# Minibinder interface with Rho GTPase activating protein at 15B

The target is Rho GTPase activating protein at 15B from Spirurina (inferred by orthology to a D. melanogaster protein), possibly a single domain of it.

Target sequence: MRVCEAARNRPCFRDEASKGNFALFEMIKCGQLQRRVGLREKMKSMVTGRWLDWDPTDCFLLFKRDPQPFSFDQMYPFADDVKIAEPGSKSFSTAHLKLETGTTIVHYNKSMKQLNEWHVDDVLWFMDHETARKPPTSFTLTFILTKKSFKFKSKFIGYCIAFRDNNQRVQWLNSVLSSQLDFQALPSPLLQI

Starting binder sequence: SFWRKFMSEDVLALLRASQEVVDEPLADNEVVLLKVIDGKIYVAKMDDDGNITIIRYLGDLDD

Predicted complex (target, then binder):
């Protein structure tokens, strides 16, 4: 069974005193990477669009309490230095990462030369990193580009960002998720239970 | 046919179905997951050893 690692970190579902929100999480790489699924996402495009290209036995949805509750009523601007590794690379380098206008992610090298520009809706953000990646900090996100072909059998799927601390990681994640169309709220009592 | 309508909507319907399953008795070390096996979608529970018990068949992923 390929989900044992993910299971060991599960909060109890039965705590009636806890008022936190339950959510669906996309688990890939046998649970090494987890992503909160947006309310507007379609199950078929997830499974037939991505899981078939990877290994569908490594992928599943998990229903659990969100350990870092997301807030839609607050935008966090972000422009700061991070360490980042390219897809397939073990090497992390200093980069400057910026969220412009709430919709555009700009990636600069340490000399402030623009290397990449991505739209927030073209990127999927996973907590944390593949075990073998060995980032310079434990406060990481792994992200992939939805418009790029995922036919590569890479050791390290996508980019990995290593943040200075958890507050920097949380600020970035909240900023990009609140800007994504798939996470824009519907009238939903499930999010307030 | 419920599943076809469910698959063509959004994740909100999956959340509602998952919450209905969570009313089932679960041990403290069990979690609820959705798993696709051979093109079929299941709601299941899993313990901390990774043992999977199927709770409900939701339907086929592809018709």
């Amino acid at each position: 069974m390929r989900v044992c690692e993910a299971a060991r970190n599960r909060p109890c579902f039965r705590d009636e005193a806890s008022k936190g929100n339950f959510a669906l999480f996309e688990m890939i790489k046998c649970g090494q990477l987890q992503r909160r699924v947006g309310l507007r996402e379609k199950m078929k495009s997830m499974v037939t669009g991505r899981w078939l290209d990877w290994d569908p036995t490594d992928c599943f949805l998990l229903f659990k309490r969100d350990p870092q509750p997301f807030s839609f009523d607050q935008m966090y601007p972000f422009a700061d230095d991070v360490k980042i590794a390219e897809p397939g690379s073990k090497s992390f380098s200093t980069a400057h990462l910026k969220l412009e206008t709430g919709t555009t992610i700009v990636h600069y090298n340490k000399s402030m030369k623009q290397l990449n520009e991505w739209h927030v809706d073209d990127v999927l953000w996973f907590m944390d990193h593949e075990t073998a990646r060995k980032p310079p900090t434990s406060f990481t996100l792994t992200f992939i580009l939805t418009k790029k072909s995922f036919k590569f059998k890479s050791k390290f799927i996508g980019y990995c960002i290593a943040f200075r601390d958890n507050n920097q990681r949380v600020q970035w994640l909240n900023s990009v998720l609140s800007s994504q169309l798939d996470f824009q709220a519907l009238p939903s009592p499930l999010l307030q239970i | 046919s419920f599943w076809r309508k469910f698959m063509s909507e959004d994740v909100l319907a999956l959340l509602r179905a998952s919450q209905e399953v969570v009313d089932e008795p679960l041990a403290d070390n069990e979690v609820v997951l959705l798993k696709v096996i051979d093109g079929k979608i299941y709601v299941a529970k899993m313990d901390d050893d990774g043992n999977i018990t199927i709770i409900r068949y939701l339907g086929d992923l592809d018709d």

The structures and outcomes here reflect how a structure prediction model sees the interface, and none is a laboratory measurement.

## The binder's second helix

The first design carries V22I in the binder's second helix, and it underperforms the starting sequence in silico. Isoleucine adds one carbon to a branched hydrophobic side chain. The model cannot place either version on the target with confidence, so there are no reliable contacts to explain the loss. The starting sequence remains the parent, the best design so far and the one that receives the next mutation.

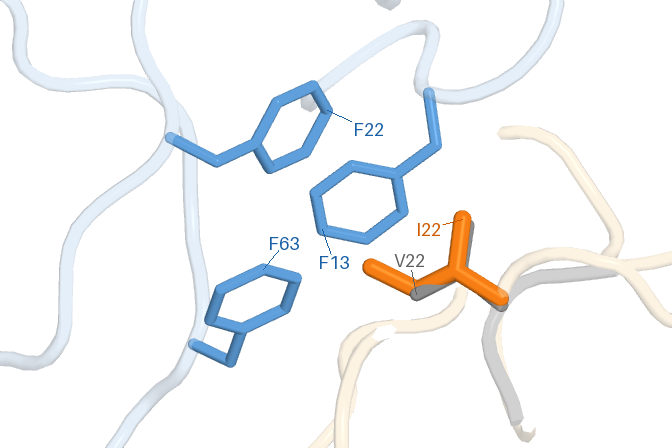
Binder mutation V22I, with the old side chain in gray, the new one in orange, and target residues F13, F22 and F63 in blue. Each close-up shows one of several predicted models, with close polar atoms joined by dashes; the text goes by what most predictions agree on, which may be fewer bonds.

D10I, near the start of the same helix, is predicted to be neutral. Trading a negative charge for a hydrocarbon is a big chemical change, but the binder's placement is uncertain both before and after. The result says little about what this position needs at an interface, and the parent keeps D10.

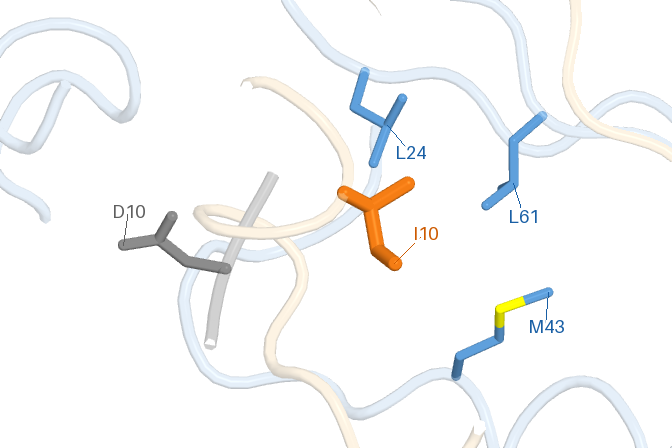
Binder mutation D10I with target L24, M43 and L61, the old binder laid onto the new pose.

With S18P, the binder is less likely to bind, by the model. Again neither version docks convincingly, so contacts offer no explanation. Proline lacks the backbone NH that a helix uses for hydrogen bonding, and it may disturb the binder's own fold. The mutation is dropped.

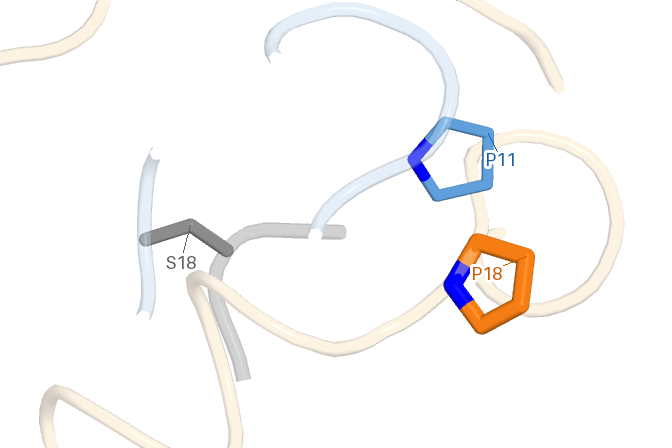
Binder mutation S18P with target P11, the old binder superimposed on the new pose.

## The binder's first strand

L33I, in the binder's first strand, is a large predicted gain. Where the parent has no dependable placement, this design settles onto the target, with binder I33 resting against target F60 and L62. These two hydrophobic side chains project from the same face of a target strand.

Leucine and isoleucine are the same size, so shape is the likely cause. Isoleucine branches at the beta carbon, next to the backbone, which tends to favor a strand conformation and may also fit this patch more closely. The L33I design becomes the parent.

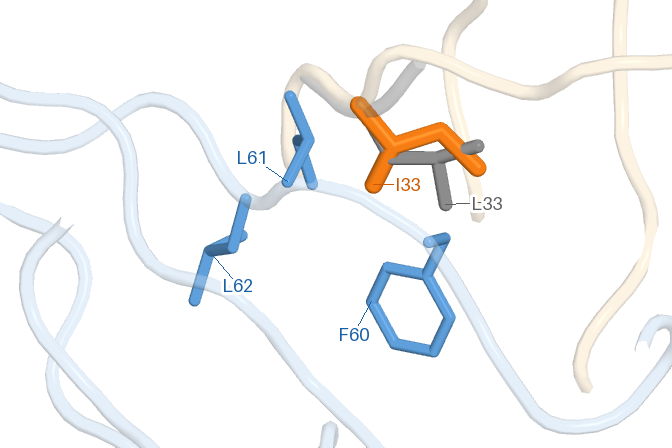
Binder mutation L33I with target F60, L61 and L62.

## The start of the second helix and the binder's loops

The calculation strongly disfavors D10E. In the parent, binder D10 forms a salt bridge with target K42. Glutamate keeps the charge but reaches one carbon farther, and instead of making that bridge it lies against target K42 and M43 and hydrogen bonds to the M43 backbone. Binder L14 gains contact with target L24, while binder V11 loses its packing against target V37 and E41. The extra length appears to upset the fit along this target loop, and D10 stays.

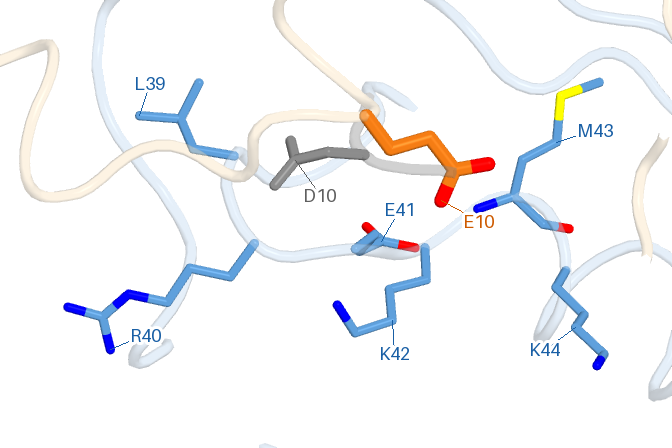
Binder mutation D10E with the target stretch from L39 to K44.

E9D, in the loop leading into the second helix, is predicted to be beneficial. Binder residue 9 makes the same backbone-to-backbone hydrogen bond with target M43 before and after, so the contacts do not account for the gain. Aspartate often stabilizes the start of a helix, which is one possible reason. The parent now carries E9D/L33I.

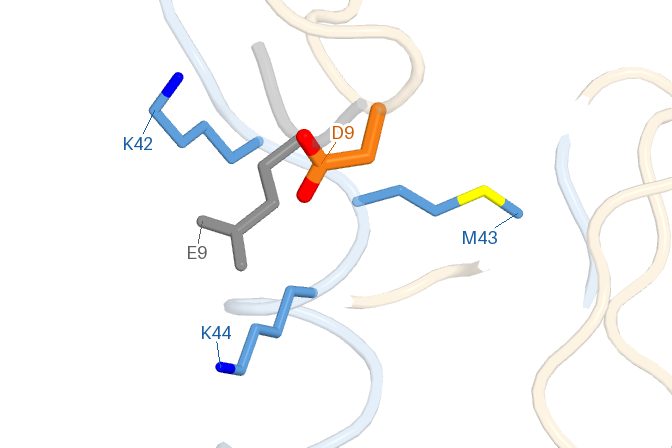
Binder mutation E9D with target K42, M43 and K44.

The design with N29F, in the loop before the first strand, underperforms the parent in silico. Binder N29 only grazes target A7, and the phenylalanine makes similarly faint contact with target R10. Binder D9 picks up packing against target K42, evidently without making up the difference. The loss may reflect a large hydrophobic ring left with little surface to cover it. The parent retains N29.

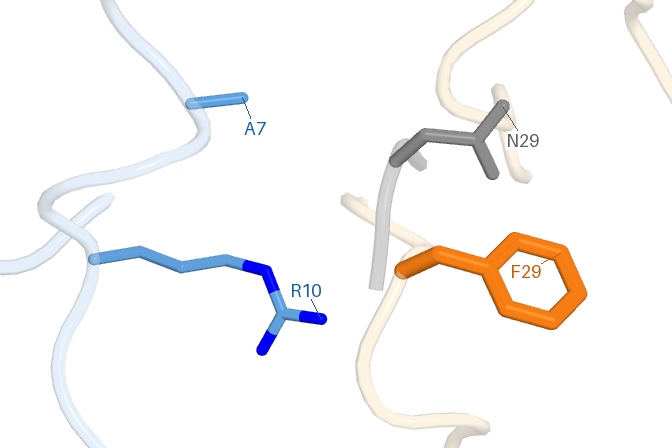
Binder mutation N29F with target A7 and R10.

D10L produces a large predicted loss. Leucine cannot form the salt bridge that binder D10 makes with target K42, and the model no longer finds a trustworthy placement for the binder. Together with D10E, this suggests that both the charge and the short reach of aspartate matter in this pose. The earlier D10I was probably neutral because its parent had no settled interface to lose. The parent is unchanged.

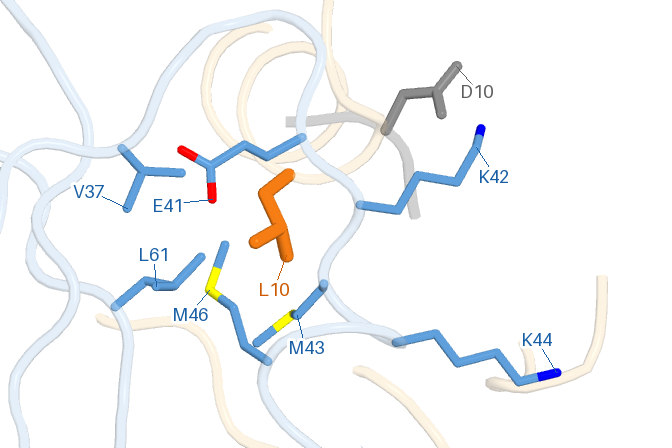
Binder mutation D10L, laid onto the earlier design's pose, with target residues including E41, K42, M43 and K44.

## The hydrophobic center and its rim

D9P/L34D pairs a loop mutation with one in the first strand, and the model rates it far less likely to bind. In the parent, binder D9 shares a backbone hydrogen bond with target M43. Binder L34 shares one with target L61 and also packs against target L24 and L61. With both mutations, the docking becomes uncertain. Proline restricts the loop and removes a backbone NH, while aspartate brings charge to a hydrophobic site. Either could be responsible, and neither is kept.

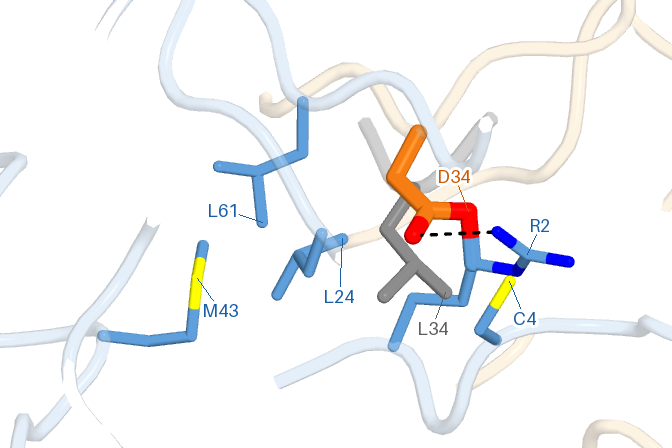
Binder mutation L34D with target R2, C4, L24, M43 and L61.

S18D/E24K, in the second helix and the loop after it, is predicted to be strongly deleterious. Binder S18 sits against target F63 in the parent, and binder E24 brushes target R14. Neither replacement holds a consistent contact, and the binder shifts. Binder W3 now meets target M43 and K44, and binder S8 hydrogen bonds to the backbone of target G38. Meanwhile, binder V11 loses its packing with target V37 and L39 and its backbone bond to target E41.

A carboxylate beside the ring of target F63 is a plausible cause, although its effect cannot be separated from the charge reversal at binder position 24. Both mutations are discarded.

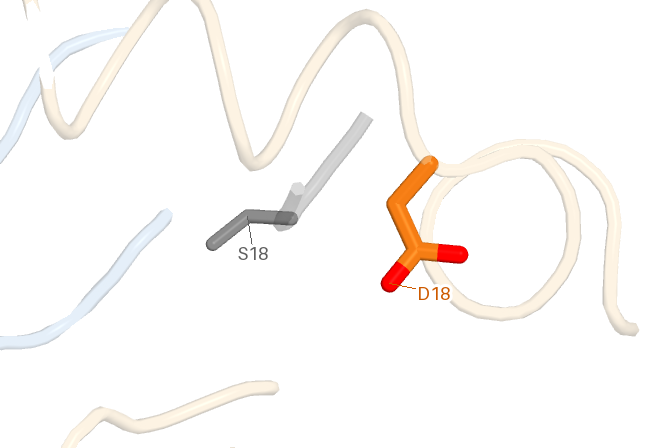
Binder mutation S18D, with the old binder laid onto the new pose and no target residue near enough to draw.

L34F is disfavored by the calculation. The phenylalanine preserves the backbone bond to target L61 and the packing with target L24 and L61, and it also reaches target M43. Binder D9 and V36 gain contacts with target K44 and V47, respectively. However, binder L12 comes away from target L39, binder Q19 leaves target F63, and the backbone of binder A27 loses its hydrogen bond to target R10. The bulkier ring seems to add local contact at the expense of the wider fit, and the parent keeps L34.

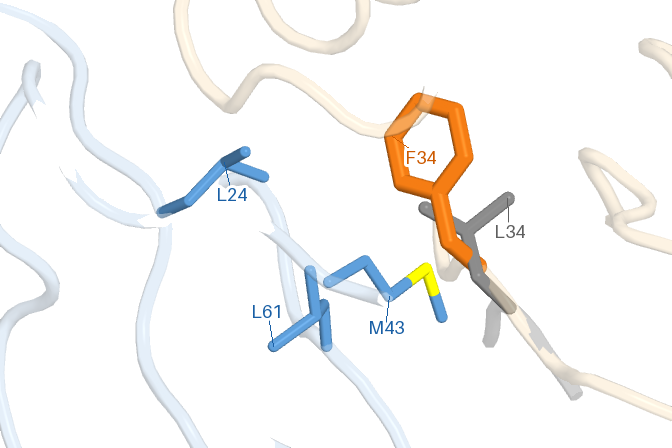
Binder mutation L34F with target L24, M43 and L61.

Combining the binder loop mutations N29S/L61F gives a large predicted loss. Serine gives up the faint contact between binder N29 and target A7. Near the binder's C terminus, L61 lies against M43, K44 and V47 of a target helix, and phenylalanine retains only K44 and V47. The backbones of binder A27 and E30 also lose their hydrogen bonds to target R10. A poorer fit on the helix, a rearranged loop around binder position 29, or both could explain the result. The pair is not carried forward.

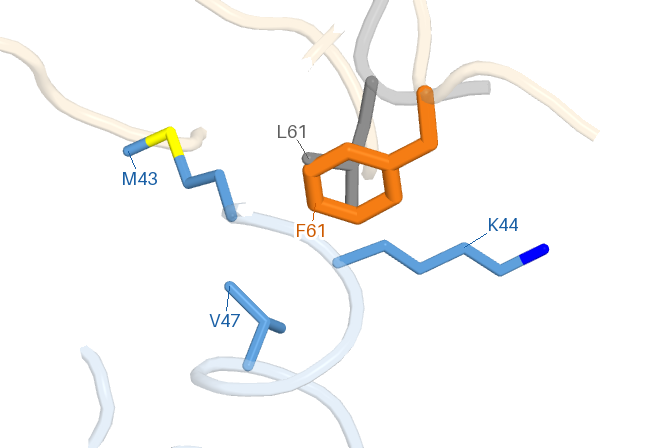
Binder mutation L61F with target M43, K44 and V47.

L34D on its own underperforms the parent by a wide margin in silico. The aspartate still touches target L61 and keeps the backbone bond to it, but no longer reaches target L24. Binder V11 loses its packing with target V37 and E41 and its backbone bond to E41. Binder S8 instead makes a backbone bond with target L39 and leans on target R40.

The likely cost is a charge placed among hydrophobic side chains. This mutation is enough for a large loss without D9P, whose own effect remains unknown. The parent stays as it is.

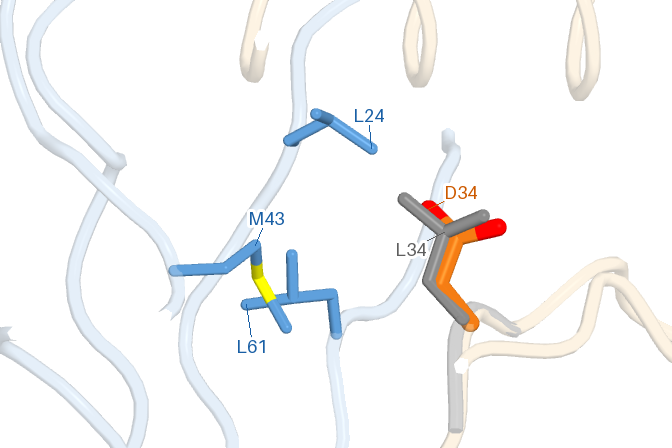
Binder mutation L34D with target L24, M43 and L61.

## The second helix and the strands together

V11I/L34I outperforms the parent in silico. Binder I11 keeps valine's packing with target V37, L39 and E41, but not its contact with target G38 or its backbone bond to E41. Binder I34 keeps the backbone bond and packing with target L61 and gives up target L24.

The binder also moves. Its K35 gains a hydrogen bond to the backbone of target P56, and its D48 forms a salt bridge with target R14. Backbone hydrogen bonds from binder L12 to target L39, and from binder A27 and E30, to target R10 disappear. A larger hydrophobe at position 11 and a strand-favoring one at 34 may seat the binder better, but neither can be credited alone. The parent becomes E9D/V11I/L33I/L34I.

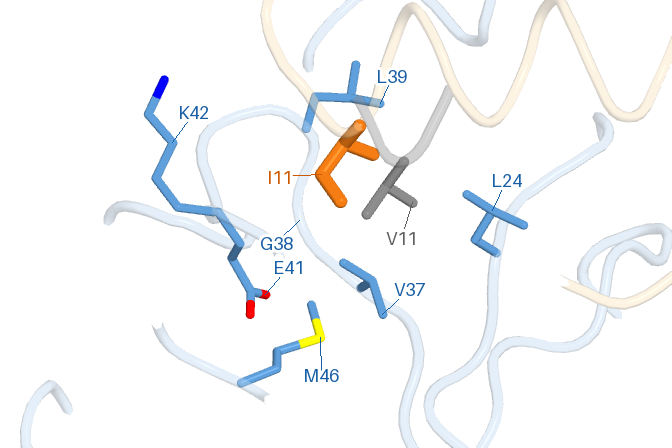
Binder mutation V11I with target residues including V37, G38, L39 and E41.

A44G, in the binder's second strand, leaves the prediction essentially unchanged. Neither alanine nor glycine has a persistent contact with the target. The pose shifts and the salt bridge between binder D48 and target R14 is lost at no clear cost, which suggests that this bridge contributes little. The parent retains A44.

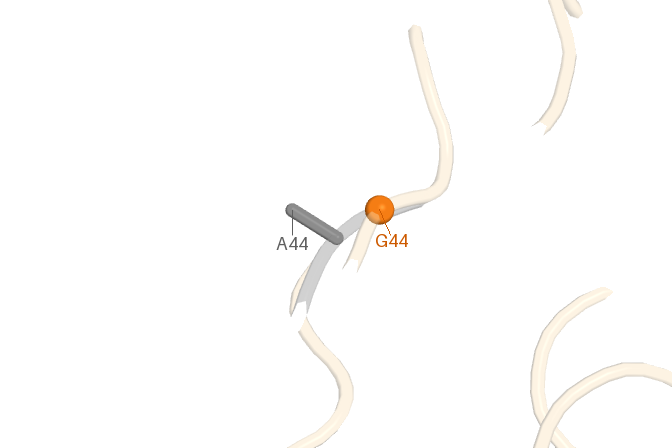
Binder mutation A44G, with no target residue close enough to be shown.

By the model, a design with L14M/I34L is much less likely to bind. Binder L14 nestles against target L24 and M43, whereas methionine only skims L24. Leucine restored at binder position 34 keeps the backbone bond and packing with target L61. The binder shifts and its D48 again parts from target R14, though A44G suggests this matters little. Weaker packing by the flexible methionine is a plausible cause, but the reversal at position 34 may contribute too. Neither mutation is adopted.

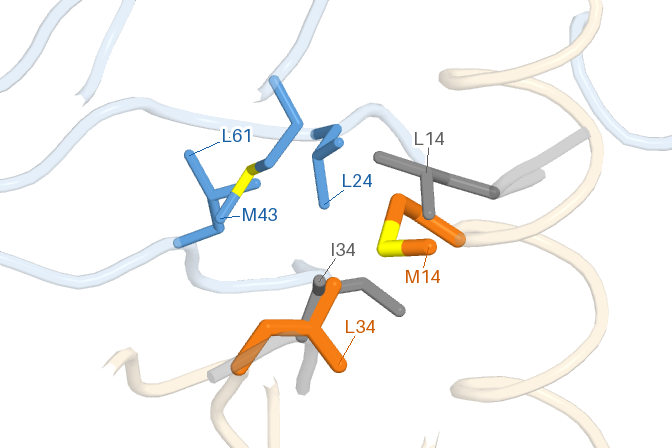
Binder mutations L14M/I34L with target L24, M43 and L61.

## The whole interface

The best design overall is E9D/V11I/L33I/L34I. The calculation strongly favors it over the starting sequence, and its interface is predicted with confidence.

Final binder sequence: SFWRKFMSDDILALLRASQEVVDEPLADNEVVIIKVIDGKIYVAKMDDDGNITIIRYLGDLDD

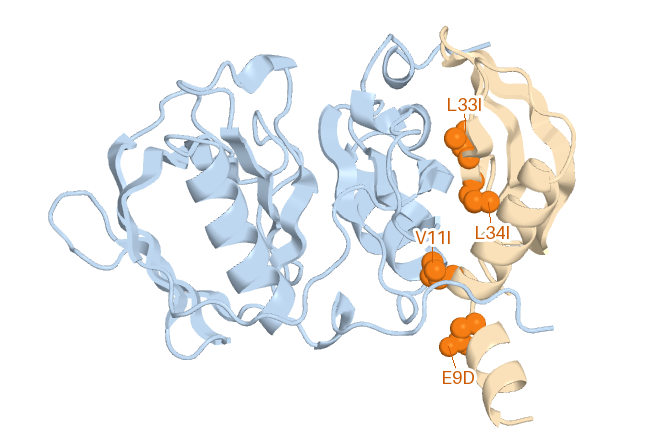
The whole final complex, with the target in pale blue, the binder in pale orange, and side chains that differ from the start as orange spheres.

The predictions favor a binder strand that pairs with the target strand from F60 to F63. Binder V32 and I34 supply backbone hydrogen bonds to target F63 and L61, while binder V31, I33 and M46 together cover target L62, F60 and F13. Binder K35 hydrogen bonds to the backbones of target P56, T57 and C59. Isoleucine at binder position 33 has the clearest support, and position 34 does best with a medium-sized aliphatic side chain.

Alongside the strand, the favored design presents a largely hydrophobic helix face. Binder I11 and L12 cover the loop around target L39, binder L14 and L15 meet at target L24, and binder L15, S18, Q19 and V22 surround target F63. At the rim, binder L61 rests on the helix bearing target M43, K44 and V47, and binder D62 pairs with target K44. The model also prefers aspartate to glutamate at binder positions 9 and 10, although the salt bridge from D10 to target K42 is seen in earlier parents and is not among the final contacts.

In the binder, the predictions argue against aspartate or an aromatic ring at position 34, glutamate or leucine at 10, and phenylalanine at 29. With less certainty, because these changes come in pairs or without a reliable pose, they also discourage proline or aspartate at 18, methionine at 14, isoleucine at 22 and phenylalanine at 61.